# An antibody interface on 3-hydroxybutyryl-CoA dehydrogenase

One helical lysine of bacterial 3-hydroxybutyryl-CoA dehydrogenase stood out in the site studied here, because both chains of the starting antibody Fv formed salt bridges with it. All structures and binding outcomes were computed, and none was measured in an assay.

Target sequence: MPLVEVVRGEQTSDETFETAHRLVKEFNKTAISVEDAPLFAVNRILVPMINEAVFVLGEGIASAEDIDEGMKLGASHPIGPLALADLIGLDTTLLVIETLYTETNDSKYRPAPLLKKYVRAGRLKRKTGEGFYSYK

Starting Fv: VH: QVQLVQSGAEVKKPGASVKVSCKASGYTSDNSLINWVRQAPGQGLEWMGDIILKFGIPQYDKKFQGRVTMTRDTSISTAYMELSRLRSDDTAVYYCARLVSDKKGNDRGEVWGQGTTVTVSS VL: DIQMTQSPSFLSASVGDRVTITCRASQGSSDDLAWYQQKPEKAPKRLIYAASNLVSGVPSRFSGSGSGTEFTLTISSLQPEDFATYYCQQEYYDTWTFGQGTKLEIK

Predicted structure:
Amino acid sequence: MPLVEVVRGEQTSDETFETAHRLVKEFNKTAISVEDAPLFAVNRILVPMINEAVFVLGEGIASAEDIDEGMKLGASHPIGPLALADLIGLDTTLLVIETLYTETNDSKYRPAPLLKKYVRAGRLKRKTGEGFYSYK
Amino acid sequence: QVQLVQSGAEVKKPGASVKVSCKASGYTSDNSLINWVRQAPGQGLEWMGDIILKFGIPQYDKKFQGRVTMTRDTSISTAYMELSRLRSDDTAVYYCARLVSDKKGNDRGEVWGQGTTVTVSS
Amino acid sequence: DIQMTQSPSFLSASVGDRVTITCRASQGSSDDLAWYQQKPEKAPKRLIYAASNLVSGVPSRFSGSGSGTEFTLTISSLQPEDFATYYCQQEYYDTWTFGQGTKLEIK
């Protein structure tokens, strides 16, 4: 992914922050600016979306394939949320949503039960051959 | 919308086994969890375990480990719970449960089977 | 293992009363506390999830609160159809643990 999140802490000078942005652009990457908060902006959005896709799956609304195809075609996503979870790792995804839930105490970040079960069952990621999908 | 229909009541002798079925009516995905819960007469609810339907991977509560087997047949949308070496204190109503969406698609509802009474008596 | 203890085990009340049922976890809860209602010879029905969120269609006289090890279910004005047994249920990691139940009877 050609994206770098440049994090501003309270003690980061404007000059240091601008220099980091310039360097990222010199390495032909895209920079965005974020404050130092629970998860950075991209993961703060993508991980809850994945968690909701797992709720949709566990509630029997659609198959993993149909959820992912629906998001690719309906929202022009380059990868569906369940395939993205397999790429990131289901254990990593679970840790992130658990962190959001604990730090915010907001039920919209409640981890999906099926996500916890997949992790317990050892179906973790594409690199290990299986997550929501099976890989060769 | 989705209903869980369980097999009929069973009367068994100590030492036997019982296999309870839980069939999802209507068209459903095979990717859910099925939880199994029992309730002895006049007693509270007791979780027995669950199964990931798609892969047939169960988890059992320690109390039942070694006596319970949870399986499924995805071709007929049916989960099974088998309890072996029955004792009189296994007399209970056995329930299956799963998550569903409500009709509006926004609510994290739960559907339960009607229950299966298993009576163990000599 | 986590244990869930409800109090009281038995409660007698009149229509219109405010009732409160308490559920205490033996150790710090990880995330999800639910409340269930069960009427005789029926399957349980979930009323509340994540401690305080009403399931759709549950009357607003039901409310839940609490965190950590102590949780409450409140019925603000008891109705005749509320006479039932109530269970708390904790999802500790990926297992379910129920409280022993509270039977609510009409006085």

Binder residues carry the prefix H: (heavy chain) or L: (light chain), and target residues carry none. Numbering is sequential along each chain.

That lysine, K117, paired with H:D50 and L:D94 from a helix that also presented K116, Y118, R120 and A121. The heavy chain also reached an acidic helix bearing E52 and E59, while the light chain extended to Y101, S107 and R110. Each round mutated the parent sequence, the best design up to that point.

## The basic helix and its surroundings

Round 1 combined L:D31N/L:E91R. The backbone of L:D31 had hydrogen-bonded to Y101, and L:E91 had formed a salt bridge with K116. Predicted affinity decreased sharply, and the variant could not be placed reliably. Repulsion between the new arginine and K116 was a plausible cause, although this round did not separate the mutations.

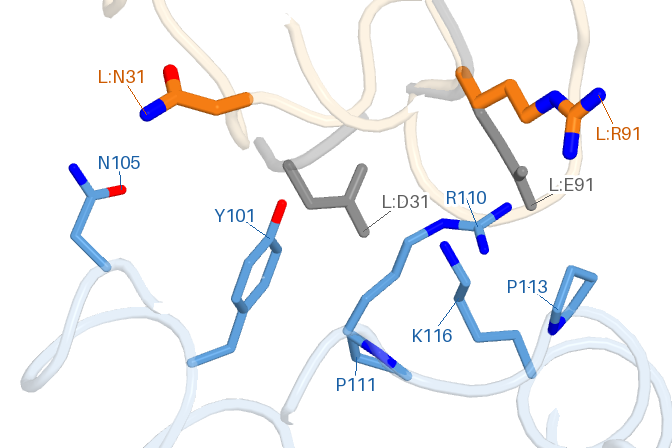
L:D31N/L:E91R laid onto the parent pose near Y101, N105, R110, P111, P113 and K116, with old side chains gray, new ones orange and target residues blue. Each close-up shows one of several predicted models, with close polar atoms joined by dashes; the text counts only contacts that most of the models share.

In round 2, H:N31F/H:D50W replaced an asparagine lying against L57 and the heavy chain's acidic partner for K117. A large decrease in predicted affinity followed, with no dependable binding geometry. Either the lost charge pair or the bulk of the aromatic rings could have been responsible.

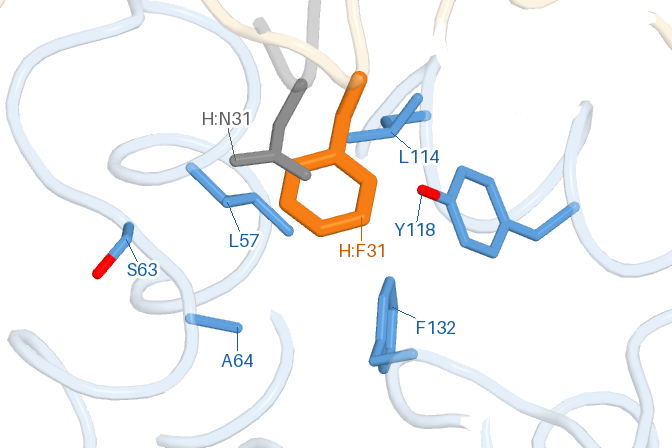
H:N31F with L57, S63, A64, L114, Y118 and F132.

Round 3 introduced H:L33A, shortening a leucine that rested on P113, L114 and K117. Predicted affinity decreased, and the arrangement of the complex became uncertain. Alanine was probably too short to cover this patch, where even lysine offers nonpolar surface along its stem.

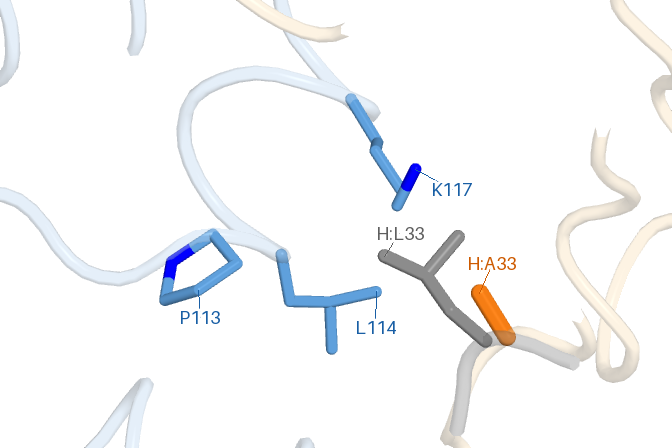
H:L33A beside P113, L114 and K117.

H:I57R, in round 4, put a charged residue in place of an isoleucine touching A121. The result was a decrease in predicted affinity, without a trustworthy pose. Arginine presumably made a poorer partner for an alanine methyl group, particularly with R123 nearby.

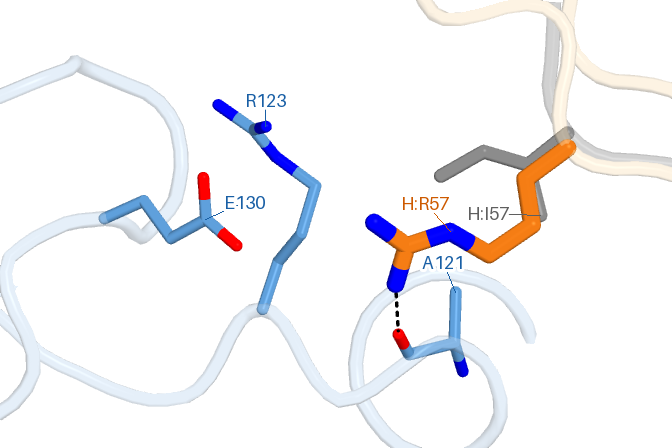
H:I57R near A121, R123 and E130.

Round 5 tested H:K54Q at a lysine that only grazed E65, Y118 and F132. Predicted affinity decreased steeply, and no clear binding mode emerged. Such faint contacts did not explain the size of the loss, though longer-range attraction to E65 may have mattered.

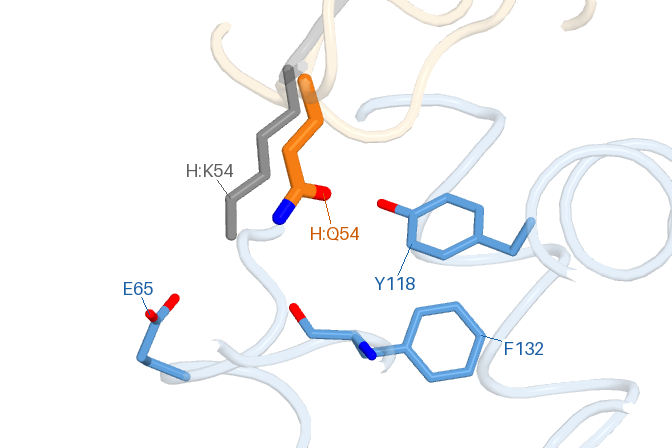
H:K54Q laid onto the parent pose near E65, Y118 and F132.

## The acidic helix and the CDR3 loops

The serine changed in round 6 by H:S32N had hydrogen-bonded to the backbone of G58. Predicted affinity decreased, and the model did not settle on a pose. Asparagine can also form hydrogen bonds, so its greater size so close to the target backbone was the likelier difficulty.

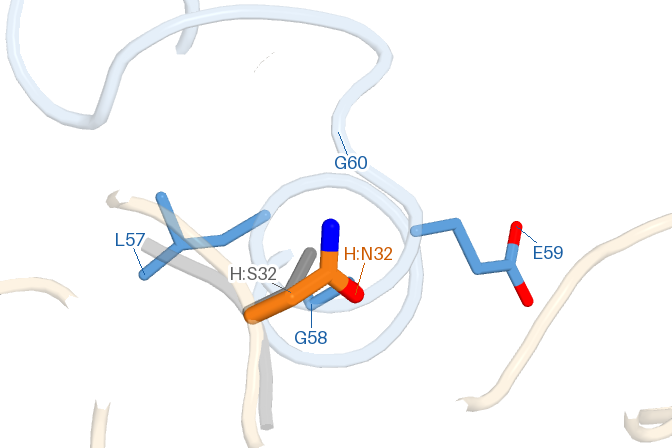
H:S32N alongside L57, G58, E59 and G60.

Round 7 paired H:V100F/L:T95D. The valine had brushed E59, and the threonine had made no lasting contact. Together the mutations decreased predicted affinity and left the geometry unresolved. The original contacts offered little explanation, and the added bulk could not be separated from the added charge.

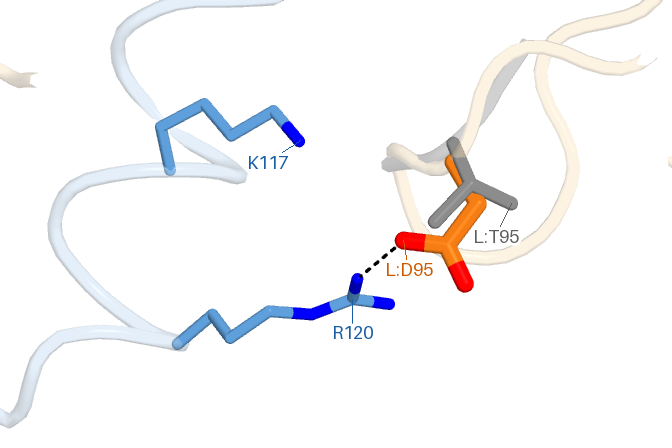
L:T95D near K117 and R120.

Round 8 made H:D107S at a CDR-H3 aspartate with no persistent target contact. Predicted affinity increased greatly, and the variant became the parent sequence. The serine likewise stayed off the target, although H:Q59 now lay against R120. Direct contacts did not account for the gain; removing the charge may have altered the loop's conformation or eased repulsion from the acidic helix.

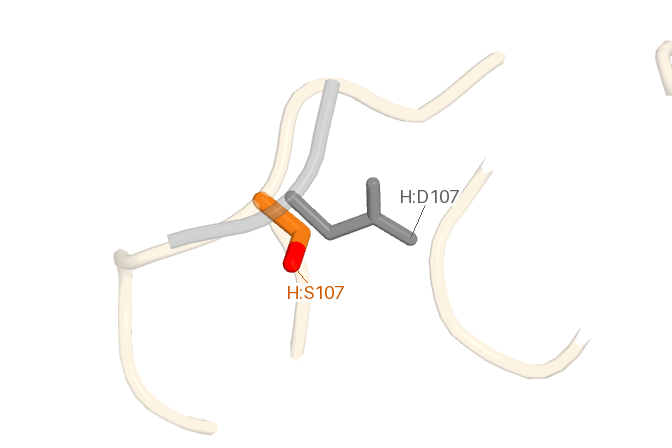
H:D107S, with no target residue close enough to be drawn.

## The light-chain carboxylates and CDR-H2

In round 9, L:D94F replaced an aspartate that had salt bridges to K117 and R120 and a backbone hydrogen bond to K117. Predicted affinity decreased. Phenylalanine kept the backbone bond and leaned on K116 and R120, but the salt bridges disappeared, as did the bond from the L:Y93 backbone to K116. Although H:R108 gained a salt bridge to E59, a neutral ring seemed a poor substitute for negative charge beside this basic patch.

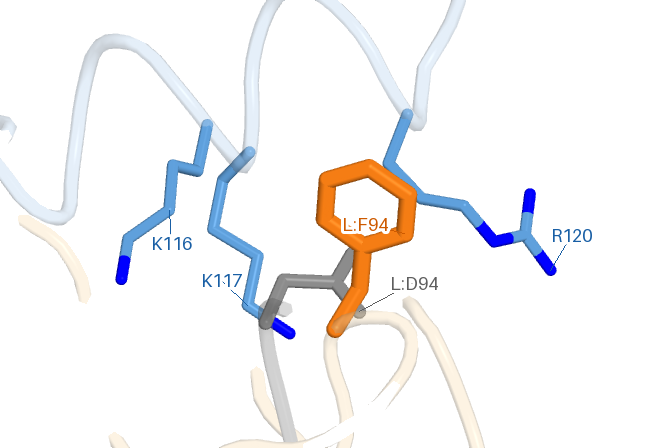
L:D94F with K116, K117 and R120.

Round 10 examined L:D31N alone, at the residue whose backbone bonded to Y101. Predicted affinity increased, and the mutation joined H:D107S in the parent sequence. Asparagine preserved that bond and added packing and a hydrogen bond with N105, probably because an amide can donate hydrogen bonds where a carboxylate cannot. This pointed to L:E91R as the liability in round 1, though the parents differed.

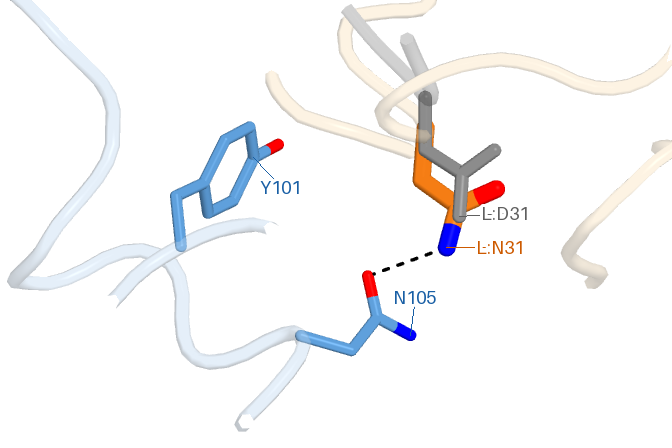
L:D31N beside Y101 and N105.

Round 11 brought H:I52L/L:D32N. The isoleucine had contacted K117 and Y118, and the aspartate had formed a salt bridge with R110. The pair produced a decrease in predicted affinity. Leucine now touched L114 and Y118, asparagine met R110 without a charge pair, and surrounding heavy-chain contacts rearranged. Either the neutralized charge or the shifted packing might have caused the loss.

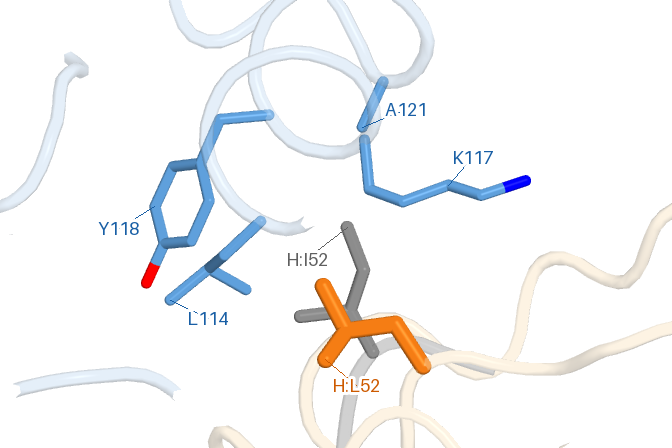
H:I52L among L114, K117, Y118 and A121.

## The surface around R110

H:S101R, in round 12, replaced a serine hydrogen-bonded to E59. Predicted affinity decreased by a wide margin, and no credible complex was obtained. Arginine could in principle pair with E59, but it may have been too long for the space or been repelled by R110.

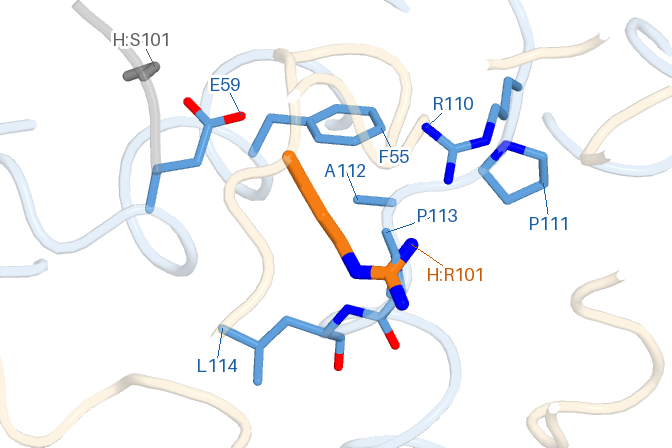
H:S101R laid onto the parent pose near F55, E59, R110, P113 and L114.

Round 13 applied L:A50M to an alanine in glancing contact with Y101, S107 and R110. There was a large decrease in predicted affinity. Methionine pressed against those same residues and L:E91 gained a salt bridge to R110, but the hydrogen bonds from L:N31 to Y101 and from H:S101 to E59 were lost. The larger side chain probably acted as a wedge, gaining local contact at the expense of the wider fit.

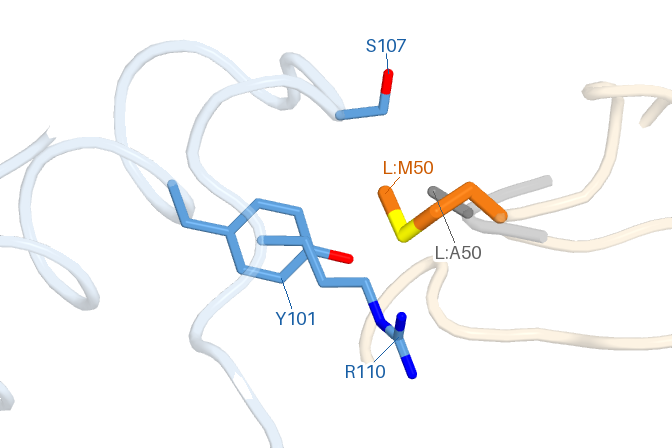
L:A50M with Y101, S107 and R110.

## The G60 turn and the face of the basic helix

Round 14 combined H:S32G/H:F55L, changing the serine bonded to G58 and a phenylalanine lying on Y118 and R123. Predicted affinity increased, and both mutations were carried forward. Glycine only skimmed L57, G58 and L114, while leucine kept the ring's partners. H:L33 regained contact with P113 and L114, and H:Q59 moved its hydrogen bond from R120 to K117. Smaller residues may have let the heavy chain seat more snugly, but neither mutation could be credited alone.

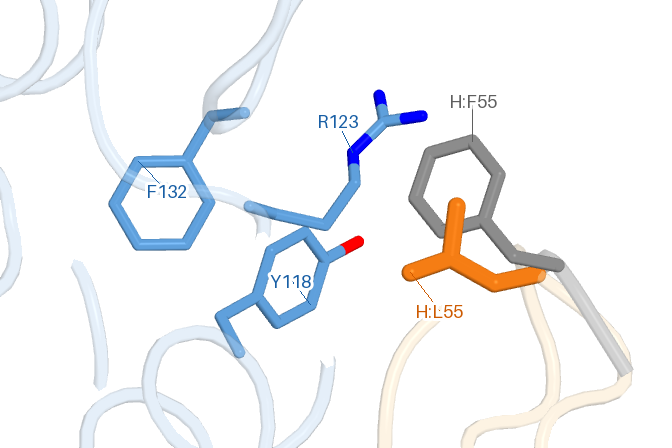
H:F55L near Y118, R123 and F132.

In round 15, L:D94E lengthened the aspartate that contacted K117 and formed a salt bridge with R120. Predicted affinity was essentially unchanged, so the parent sequence was retained. Glutamate kept the backbone bond to K117 and touched K116, but lacked the R120 bridge. Compared with phenylalanine, this suggested that negative charge mattered more here than any particular pairing.

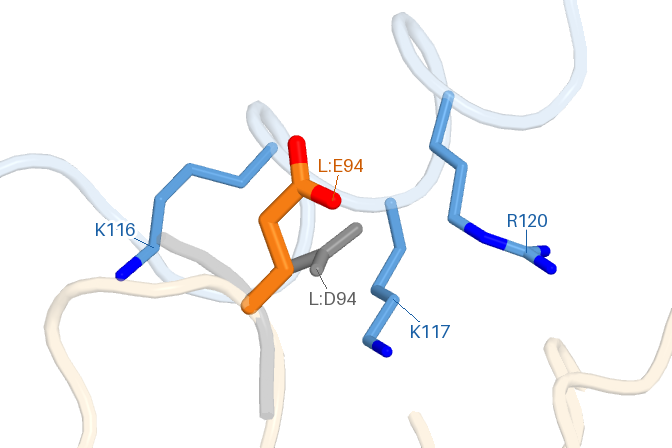
L:D94E with K116, K117 and R120.

Round 16 introduced H:S29V where serine lay against G60 and shared a backbone-to-backbone hydrogen bond with it. Predicted affinity held about steady, and the mutation was not kept. Valine preserved both interactions and reached A62; hydrogen bonds appeared nearby, while H:L99 lost contact with E59. The tolerance was consistent with an interaction made mainly by the backbone.

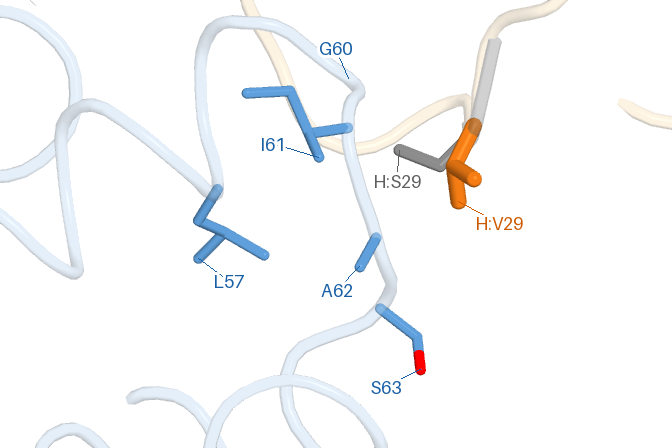
H:S29V beside L57, G60, I61, A62 and S63.

H:G32K, in round 17, placed lysine where glycine had lightly touched L57, G58 and L114. Predicted affinity decreased strongly. Lysine made only marginal contact with G58, and amid other rearrangements H:L33 left L114 and H:Q59 lost its bond to K117. As with asparagine, the position seemed to have little room for a larger residue.

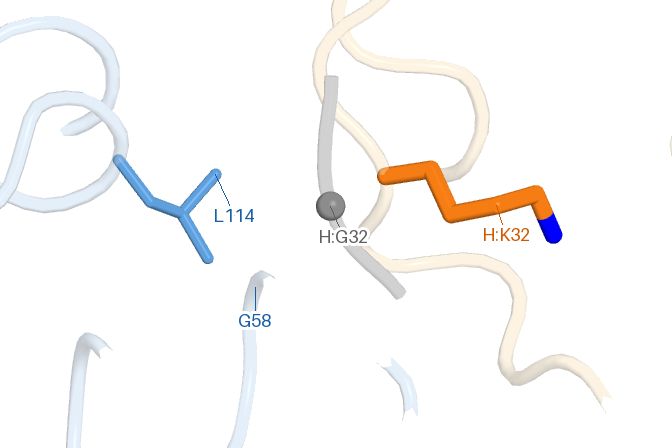
H:G32K near G58 and L114.

## The interface as a whole

The best design emerged from round 14 and carried H:S32G/H:F55L/H:D107S/L:D31N. Its predicted affinity was far above that of the starting Fv, and its interface was modelled with confidence.

Final Fv: VH: QVQLVQSGAEVKKPGASVKVSCKASGYTSDNGLINWVRQAPGQGLEWMGDIILKLGIPQYDKKFQGRVTMTRDTSISTAYMELSRLRSDDTAVYYCARLVSDKKGNSRGEVWGQGTTVTVSS VL: DIQMTQSPSFLSASVGDRVTITCRASQGSSNDLAWYQQKPEKAPKRLIYAASNLVSGVPSRFSGSGSGTEFTLTISSLQPEDFATYYCQQEYYDTWTFGQGTKLEIK

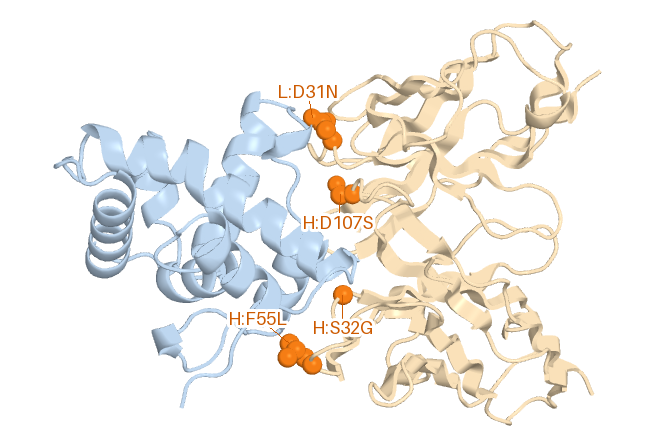
The whole final complex, with the target pale blue, the binder pale orange and the side chains that differ from the start as orange spheres.

The predictions favored a binder that met the target's basic residues with carboxylates: H:D50 at K117, L:E91 at K116, L:D32 at R110 and K116, and either acid at L:94. Only the last of these positions was tested alone. They also favored nonpolar cover along the basic helix, with H:L33 over P113, L114 and K117, H:I52 and H:L55 against Y118, and H:I57 against A121. Elsewhere, the preferences were an amide at L:31 facing N105, lysine at H:54, and serine rather than aspartate at H:107.

Small residues were preferred at H:32, H:101 and L:50, whereas the backbone contact at H:29 tolerated serine or valine. The changes to avoid, by these predictions, were enlarging those small residues, shortening H:L33, removing acids that paired with the basic patch, and placing arginine at H:57 or, probably, L:91.